A nanobody on the helical face of a STAS domain

The surface covered here is a patch of neighbouring helices and loops on a STAS domain-containing protein from Methanoregulaceae. It mixes greasy side chains with basic ones, and has an acidic and polar loop region at one edge. The binder is a nanobody, a single antibody domain that reaches its target mainly through three loops, CDR1, CDR2 and CDR3. All structures and binding outcomes described here were computed by a prediction model; none was measured.

Target sequence: MEKNPQIIRLSGRIDATTAPGMEKELFSGIEEGTRAMIIDLEAVDYMSSAGLRVLLSALKKMKSVGGEVRLSSLQPHVREVFEMTGFSRLFTICADIDDAQTSF

Starting nanobody sequence: EVQLAESGGGLVEPGGSLRLSCAASGRGFVVLEMGWGRQAPGKQRELVATIDFAGYIQYVDSVKGRFTISRDNAKNTVYLQMNSLKPEDTAVYYCNAEYLNGNFDLLNSWGQGTQVTVSS

A model of the two together, with the target as the first chain:
């Protein structure tokens, strides 16, 4: 059982230009053995389909190794994207990092 | 399964314009990205323009400044405004959609195509 989740803080626009860097950061944590991950989106003000594809891929990879992913601090317009695409039903979304850590 | 319906093709003189449209329909899917590909005789299909649900747009270099893609998310419809058409743009144009099904599988569909012919 993971005692300390890895917290990954993202920022700015997540689009086709920036999504590859995000992917590398998330997957390197998984490759290093992370099984409890919090992705903090407080500073993310734009989410494109490229970003959603990376999040979906990371979630599937974590589930395949028995891990768990939580998202925290979605800004309202990003939350709307997650509701529109159904991602709000797929991910565990927490109000802030403290809430995400407590639910582990 | 997503169904794609294209329209707007035709015959036009060099320098002319055409507007293509494509509507995506079906149940239990979420469209992430739509776009247009084209296939000239004897060539492989190539993507020409894409637009995602957030409005992020990409074009191939050969159409930049001449073609404009736009979308109506409420109708799951994408449009391609093609200006300053050249004989090299002659092709069957196919609508493309990338989407999620109810199991969150990432899938792709192509339409049946609409012919665009640019000829004097």
């Amino acid at each position: 059982m993971e005692k300390n989740p890895q917290i990954i803080r993202l920022s700015g626009r997540i689009d086709a230009t920036t999504a590859p860097g995000m992917e590398k950061e998330l997957f390197s944590g998984i490759e290093e053995g992370t099984r409890a991950m919090i992705i903090d989106l407080e500073a993310v003000d734009y989410m494109s389909s490229a970003g959603l594809r990376v999040l979906l891929s990371a979630l599937k990879k974590m589930k395949s190794v028995g891990g768990e992913v939580r998202l925290s601090s979605l800004q309202p317009h990003v939350r709307e994207v997650f509701e529109m695409t159904g991602f709000s039903r797929l991910f565990t979304i927490c109000a802030d990092i403290d809430d995400a850590q407590t639910s582990f | 399964e997503v169904q794609l319906a294209e329209s707007g093709g035709g015959l036009v003189e060099p320098g002319g314009s055409l507007r293509l449209s494509c509507a995506a329909s079906g149940r239990g899917f979420v469209v992430l990205e739509m776009g247009w590909g084209r296939q000239a005789p004897g060539k492989q299909r190539e993507l020409v323009a894409t637009i995602d649900f957030a409005g992020y747009i990409q074009y191939v270099d050969s159409v930049k400044g001449r073609f404009t893609i736009s979308r109506d998310n409420a109708k799951n419809t994408v449009y391609l405004q093609m200006n300053s058409l050249k004989p090299e743009d002659t092709a069957v144009y196919y609508c493309n959609a990338e989407y999620l099904n109810g199991n969150f599988d990432l899938l792709n569909s192509w339409g049946q195509g609409t012919q665009v012919t640019v000829s004097s």

Residues are numbered sequentially along each chain. In the starting design, F53 in CDR2 sat among target residues S48, S49, L52, V81 and M84, while D52 hydrogen-bonded to S49. In CDR3, E98 formed a salt bridge with R53 of the target, L100 and F104 packed on F87, and L106 lay against R53. This design was the first incumbent, the design against which each variant was compared.

The first variant was F53L/L100R/L106T. It changed the CDR2 aromatic and two CDR3 leucines, which had touched F87 (L100) and R53 (L106). It was far less likely to bind, by the model, and the incumbent stayed. No reliable placement was obtained, so there were no new contacts to read. Losing apolar surface at three positions probably hurt, but their shares cannot be separated.

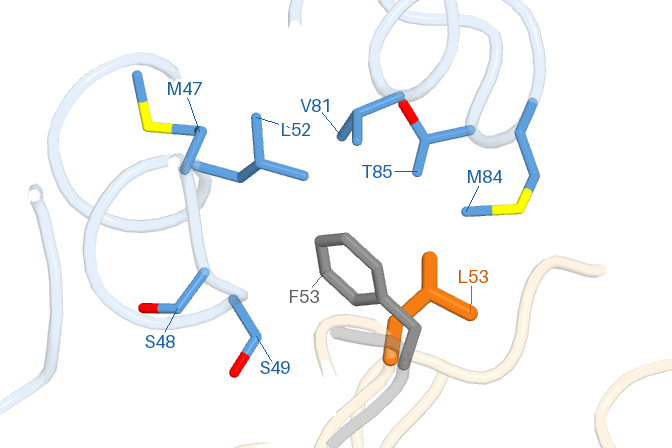
F53L, with the variant laid onto the earlier design's pose, near S49, L52, V81 and M84 of the target (old side chain gray, new one orange, target residues blue). Here and below, any dashes link polar atoms that lie close in one sampled model; the text follows the consensus of the predictions, so the two can differ.

L100V shortened the CDR3 leucine that packed on F87 of the target. The variant was predicted to bind worse, and L100 was kept. V100 still touched F87 and also reached L56, but the binder's F104 lost its own contact with F87. The smaller side chain probably filled this greasy area less well.

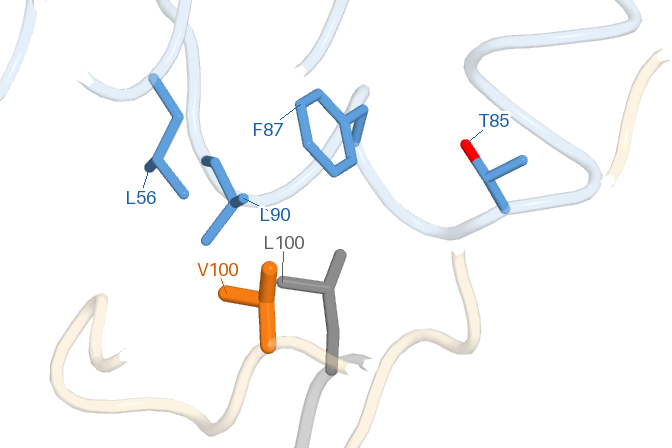
L100V beside L56, T85, F87 and L90 of the target.

Next came L32Y/E98R/L100R. L32 in CDR1 had only light contact with S49 and T85, E98 paired with R53, and L100 packed on F87. By the model, this variant was far less likely to bind, leaving the incumbent in place. Its pose could not be trusted. E98R would set a positive charge against the target's R53, a plausible source of repulsion, though the three replacements were not separated.

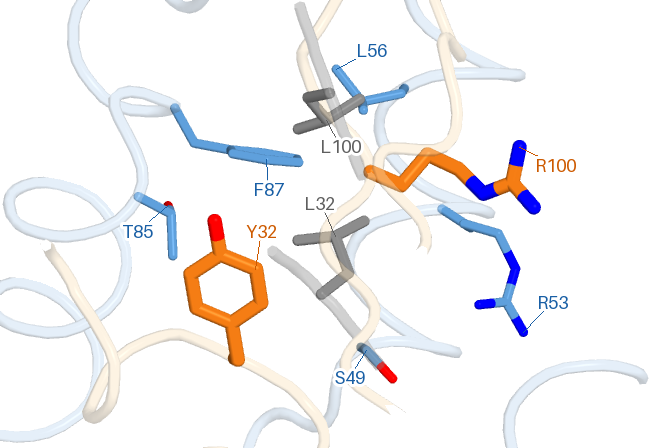
L100R and L32Y, with S49, R53, L56, T85 and F87 of the target.

G55P/Y56E/G102D altered two neighbours in CDR2 and one residue in CDR3. G55 had lightly touched Y46, Y56 had packed on D15 and A16, and G102 had no steady contact. The variant was predicted to bind better and became the incumbent with all three replacements. P55 now made a backbone hydrogen bond to Y46. The side chain of E56 hydrogen-bonded to S48 and to the backbone of A16, despite lying near the like-charged D15; D102 still touched nothing steadily. The added polar contacts may have helped, but no single replacement can take the credit.

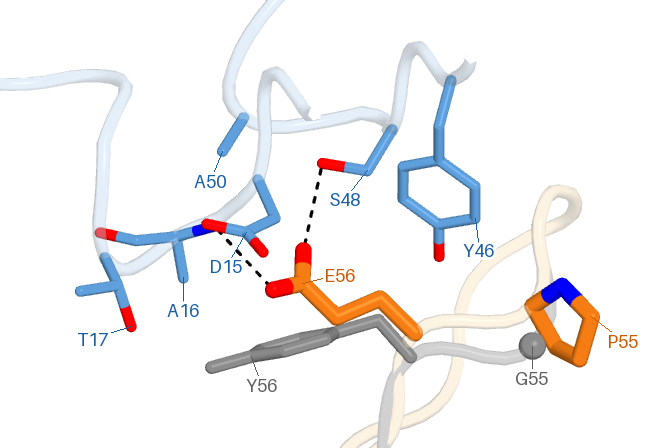
Y56E and G55P near D15, A16, Y46 and S48 of the target.

F29L replaced a CDR1 phenylalanine that had no steady contact with the target. The outcome was again better, by the model, and L29 was carried forward. The binder shifted: the backbones of G28 and L29 hydrogen-bonded to R89, and V30 packed on G86 and F87. In exchange, F53 gave up S48, S49 and L52. The gain probably came from this new seating of CDR1, since the recorded contact of L29 itself was through its backbone.

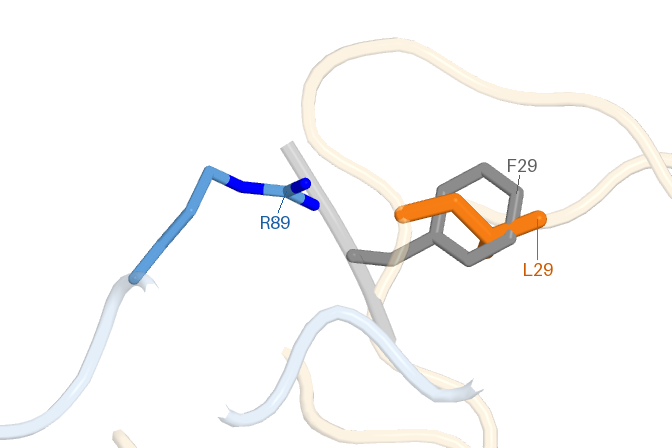
F29L beside R89 of the target, with the old binder laid onto the new pose.

In the shifted pose, L100 packed on L56 and L90, and F104 packed on L56, L59 and K60 while its backbone hydrogen-bonded to K60. The variant G28R/L100F/F104W enlarged both of these side chains and replaced the glycine whose backbone held R89. It was far less likely to bind, by the model, and was not adopted. The model gave no dependable arrangement. Added bulk may have been hard to accommodate, and R28 would bring positive charge near R89, but the causes remain mixed.

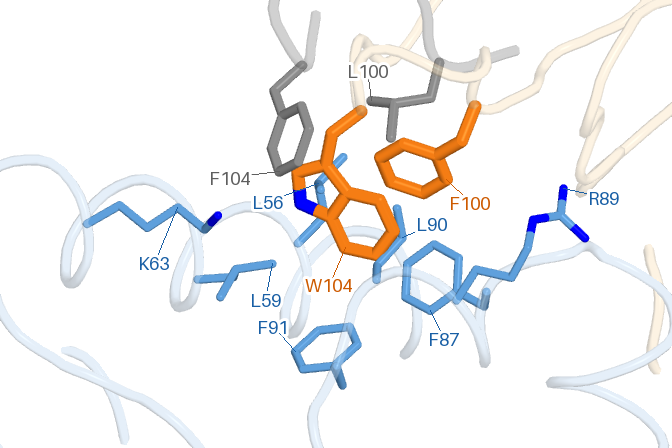
F104W and L100F, with the variant laid onto the earlier design's pose, near L56, L59, F87 and L90 of the target.

L29F/E56Y/N108D restored two earlier residues and added an acid at a CDR3 position without steady contact. E56 had been packing on Y46 and S48, close to D15. The variant was predicted to bind worse, so the incumbent held. Y56 packed on D15, A16, Y46 and S48, yet the pose moved, F29 and G28 lost their backbone bonds to R89, and V30 left G86 and F87. Loss of the CDR1 seating is the likeliest reason, though the replacements came together.

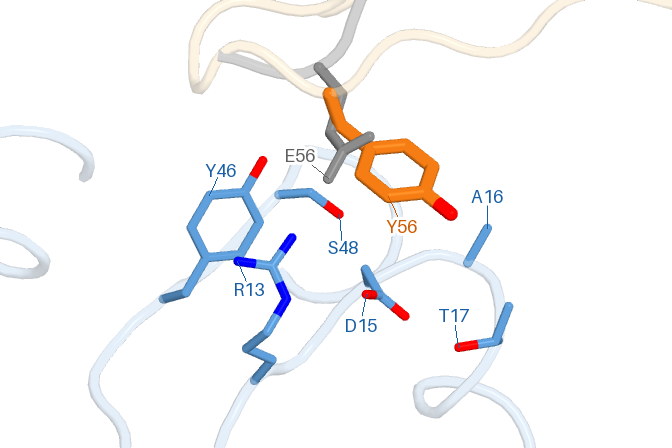
E56Y near R13, D15, A16, Y46 and S48 of the target.

E56I put a purely apolar side chain in the place of that same glutamate. The result was far worse predicted binding, and E56 remained. No trustworthy pose emerged. Isoleucine offers no polar group to a neighbourhood containing R13, D15 and S48, which may be why it suited the site poorly.

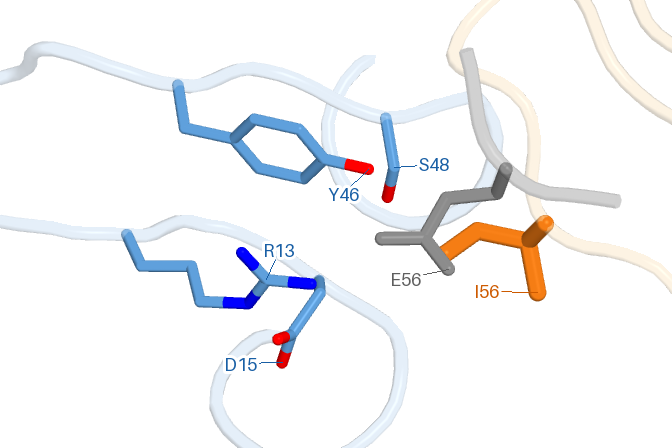
E56I with R13, D15, Y46 and S48 of the target.

F104S cut the CDR3 phenylalanine down to a small polar residue. F104 had packed on L56, L59 and K60, with its backbone bonded to K60. By the model, the variant was far less likely to bind, and it was set aside. S104 kept only a slight contact, with R89. The pose shifted, V30 left G86 and F87, and V31 lost its backbone pairing with T85. The harm probably reflects the loss of the whole anchor, backbone bond included, not just of the aromatic ring.

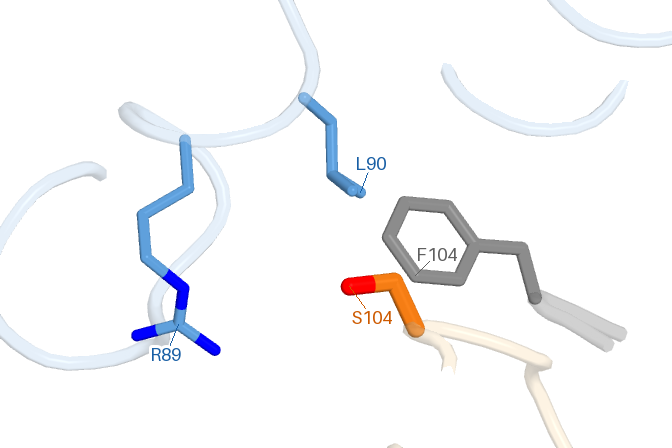
F104S near R89 and L90 of the target, with the old binder laid onto the new pose.

L32Y/D52S/F104V touched all three loops. L32 had packed on L52 and F87, D52 had hydrogen-bonded to the side chain and backbone of S49, and F104 held its place by L56, L59 and K60. The variant was less likely to bind, by the model, and was not carried forward. Y32 gained hydrogen bonds to R53 and the backbone of S49, but S52 only grazed S49, V104 lost K60, and E33 lost its salt bridge with R53. The new tyrosine contacts evidently did not make up for the other losses, whichever mattered most.

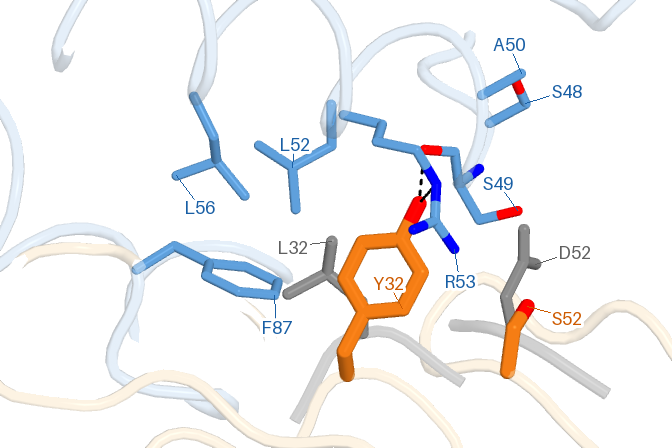
L32Y and D52S near S49, L52, R53 and F87 of the target.

L106Y replaced a CDR3 leucine that packed on R53 and L56. It was predicted to bind far worse, leaving L106 in the incumbent. Y106 hydrogen-bonded to R53 and still packed on it, but lost L56; elsewhere, G28 lost its bond to R89 and V31 its pairing with T85. A larger, more polar side chain may have disturbed the fit beside L56, though these contacts do not fully explain so large a drop.

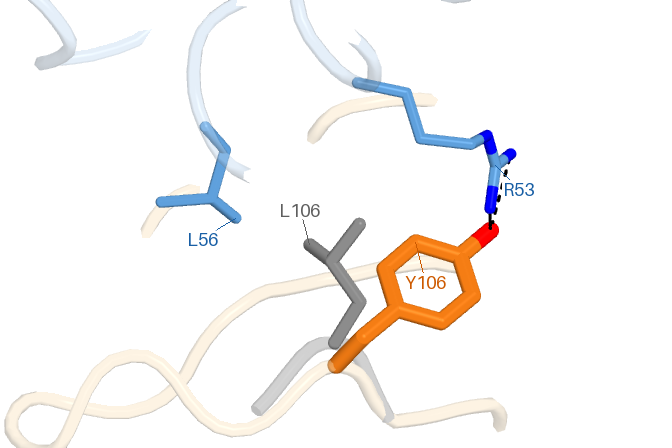
L106Y beside R53 and L56 of the target.

E56Y was then tried alone, exchanging the glutamate near D15 for the tyrosine of the starting design. The variant was about as likely to bind, by the model, and E56 was kept. Y56 retained S48 but not Y46, while the like charges near D15 were gone. Relief of that repulsion may have offset the lost contact.

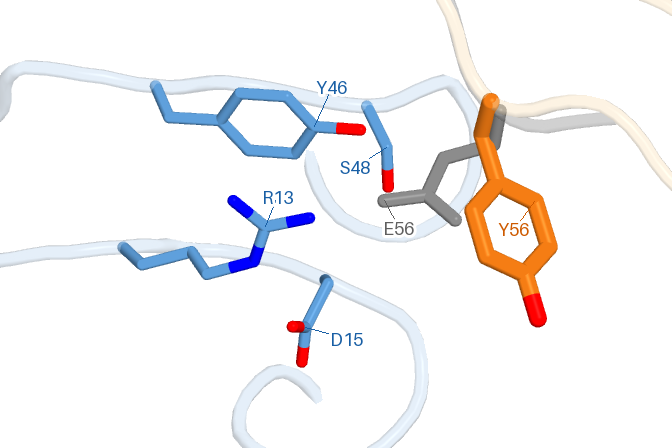
E56Y alone, with R13, D15, Y46 and S48 of the target.

A54R placed a long, charged side chain where a small CDR2 alanine had packed on Y46 and S48. Predicted binding became far worse, and the alanine stayed. R54 still touched both residues, but the binder shifted, and the contacts of G28 with R89 and of V30 with G86 and F87 disappeared. Arginine was probably too bulky for this close-packed spot.

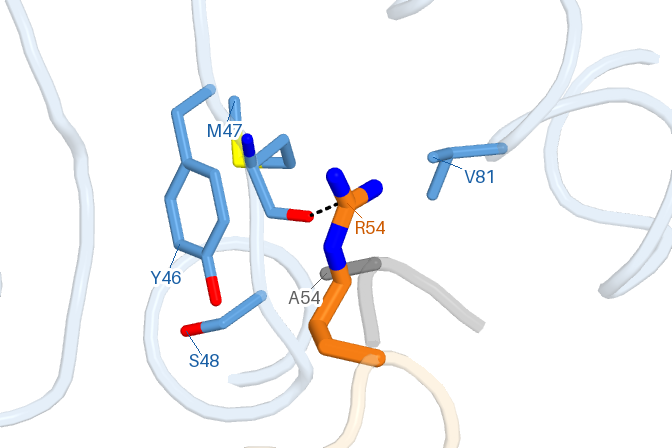
A54R near Y46, M47, S48 and V81 of the target.

F53Y added a hydroxyl to the CDR2 aromatic, which packed on M84 and T85. The variant was predicted to bind better, and Y53 entered the incumbent. Its recorded contacts were the same two residues, so they do not explain the gain. The aromatic ring was preserved, and the hydroxyl may suit the partly polar surroundings.

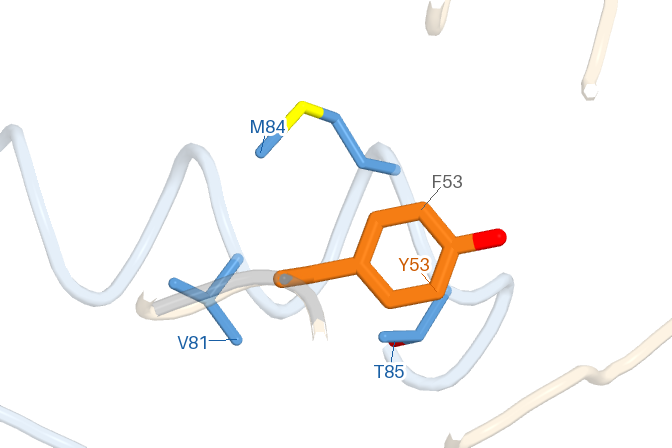
F53Y beside V81, M84 and T85 of the target.

V31R/Y53L/L100M changed the residue whose backbone paired with T85, the new tyrosine, and the leucine on L56 and L90. It was far less likely to bind, by the model, and the incumbent stood. L53 still packed on M84 and T85, and M100 on L56 and L90, but R31 lost the backbone pairing and CDR1 released R89. Charge at position 31 or loss of the aromatic ring could be responsible; this variant alone cannot say.

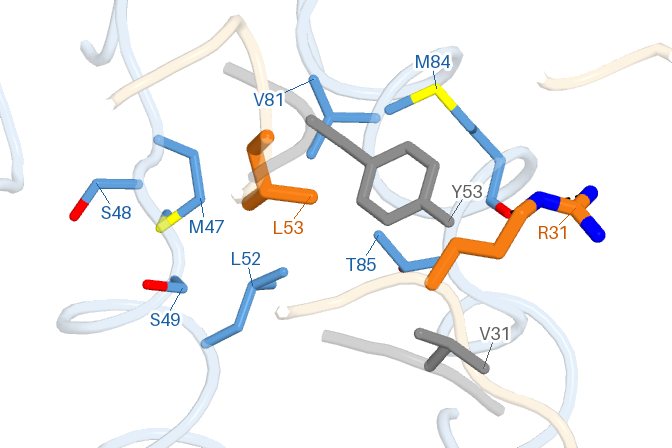
Y53L and V31R near S49, L52, M84 and T85 of the target.

F104T returned to the CDR3 position facing L56, L59 and K60, this time with a small residue bearing both a methyl and a hydroxyl group. The model rated binding about the same, and F104 was retained. T104 lost the side-chain packing but kept the backbone hydrogen bond to K60. That bond may be what let the position tolerate a smaller side chain.

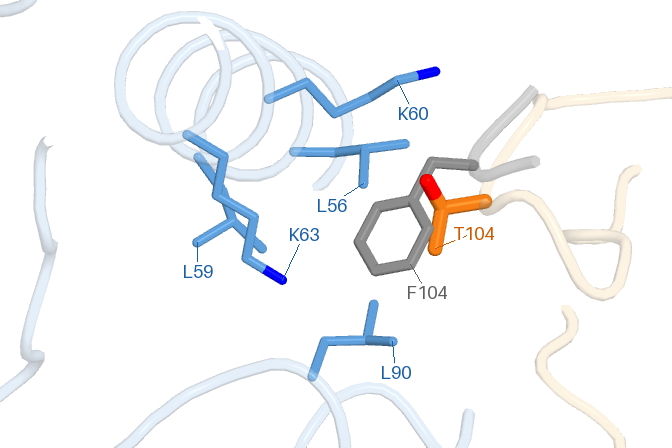
F104T with L56, L59, K60 and L90 of the target.

L100R, now tested alone, put a positive charge where leucine packed on L56 and L90. The variant was predicted to bind worse and was not adopted. R100 hydrogen-bonded to the backbone of T85 and still packed on L90, but lost L56, while G28 and L29 let go of R89. A charged side chain probably paid a cost in this largely apolar pocket that its new hydrogen bond did not repay.

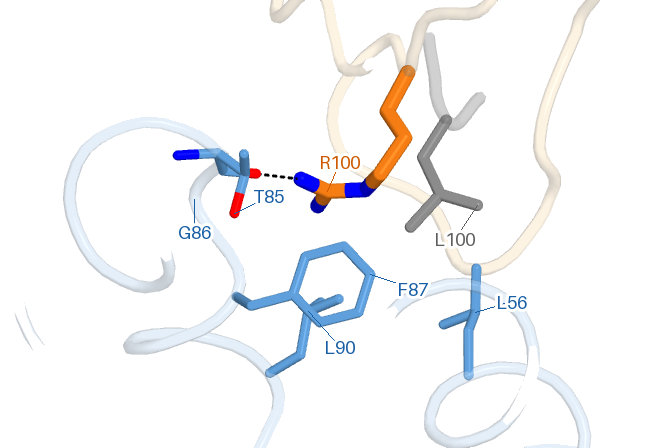
L100R near L56, T85, F87 and L90 of the target.

Y53L, also alone, removed the aromatic ring resting on M84 and T85. It was far less likely to bind, by the model, so Y53 was kept. L53 made only slight contact with those residues, and the backbone bonds from G28 and L29 to R89 were lost. Leucine is apolar but lacks the flat ring, which seems to be what this position needs.

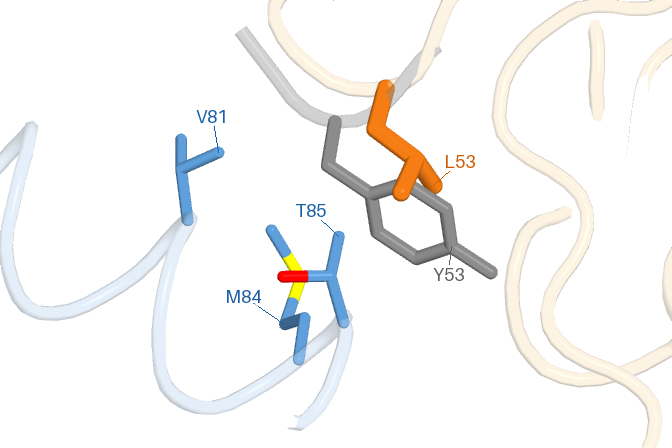
Y53L beside V81, M84 and T85 of the target.

The overall best design was the incumbent carrying F29L, F53Y, G55P, Y56E and G102D. It was far more likely to bind than the starting design, by the model.

Best nanobody sequence: EVQLAESGGGLVEPGGSLRLSCAASGRGLVVLEMGWGRQAPGKQRELVATIDYAPEIQYVDSVKGRFTISRDNAKNTVYLQMNSLKPEDTAVYYCNAEYLNDNFDLLNSWGQGTQVTVSS

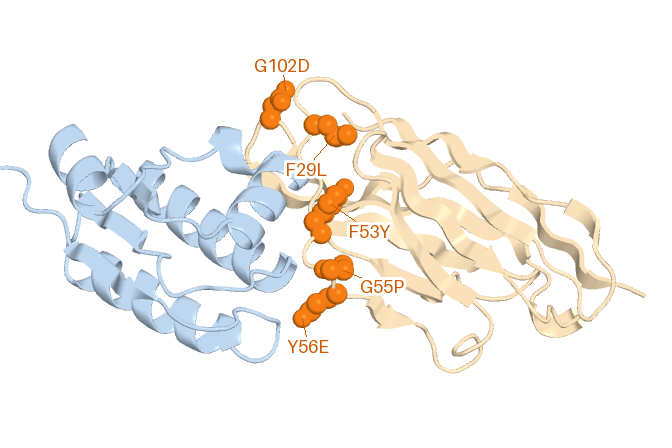
The whole complex, with the target in pale blue, the binder in pale orange, and the side chains that differ from the start as orange spheres.

What the predictions favor is a binder that seats CDR1 against R89, T85 and F87 of the target, largely through its backbone, with leucine preferred to phenylalanine at position 29. Position 53 should carry an aromatic side chain over M84 and T85, tyrosine above phenylalanine; leucine is to be avoided. Position 54 should stay small beside Y46 and S48. Position 56 accepts glutamate or tyrosine about equally, but not isoleucine.

In CDR3, leucine at 100 suits the apolar ground of L56 and L90 better than valine or arginine, and leucine at 106 is preferred to tyrosine beside R53 and L56. Position 104 should keep its backbone bond to K60: phenylalanine and threonine did so, and serine did not. Acids suit the basic residues, with E33 and E98 facing R53 and D105 facing K60, while D52 holds S49. These acids are supported mainly by their contacts, since E98 and D52 were changed only alongside other residues and E33 and D105 not at all. Arginine was unfavorable alone at 54 and 100, and every combination that included one also fared far worse, so new positive charge on this face is best avoided.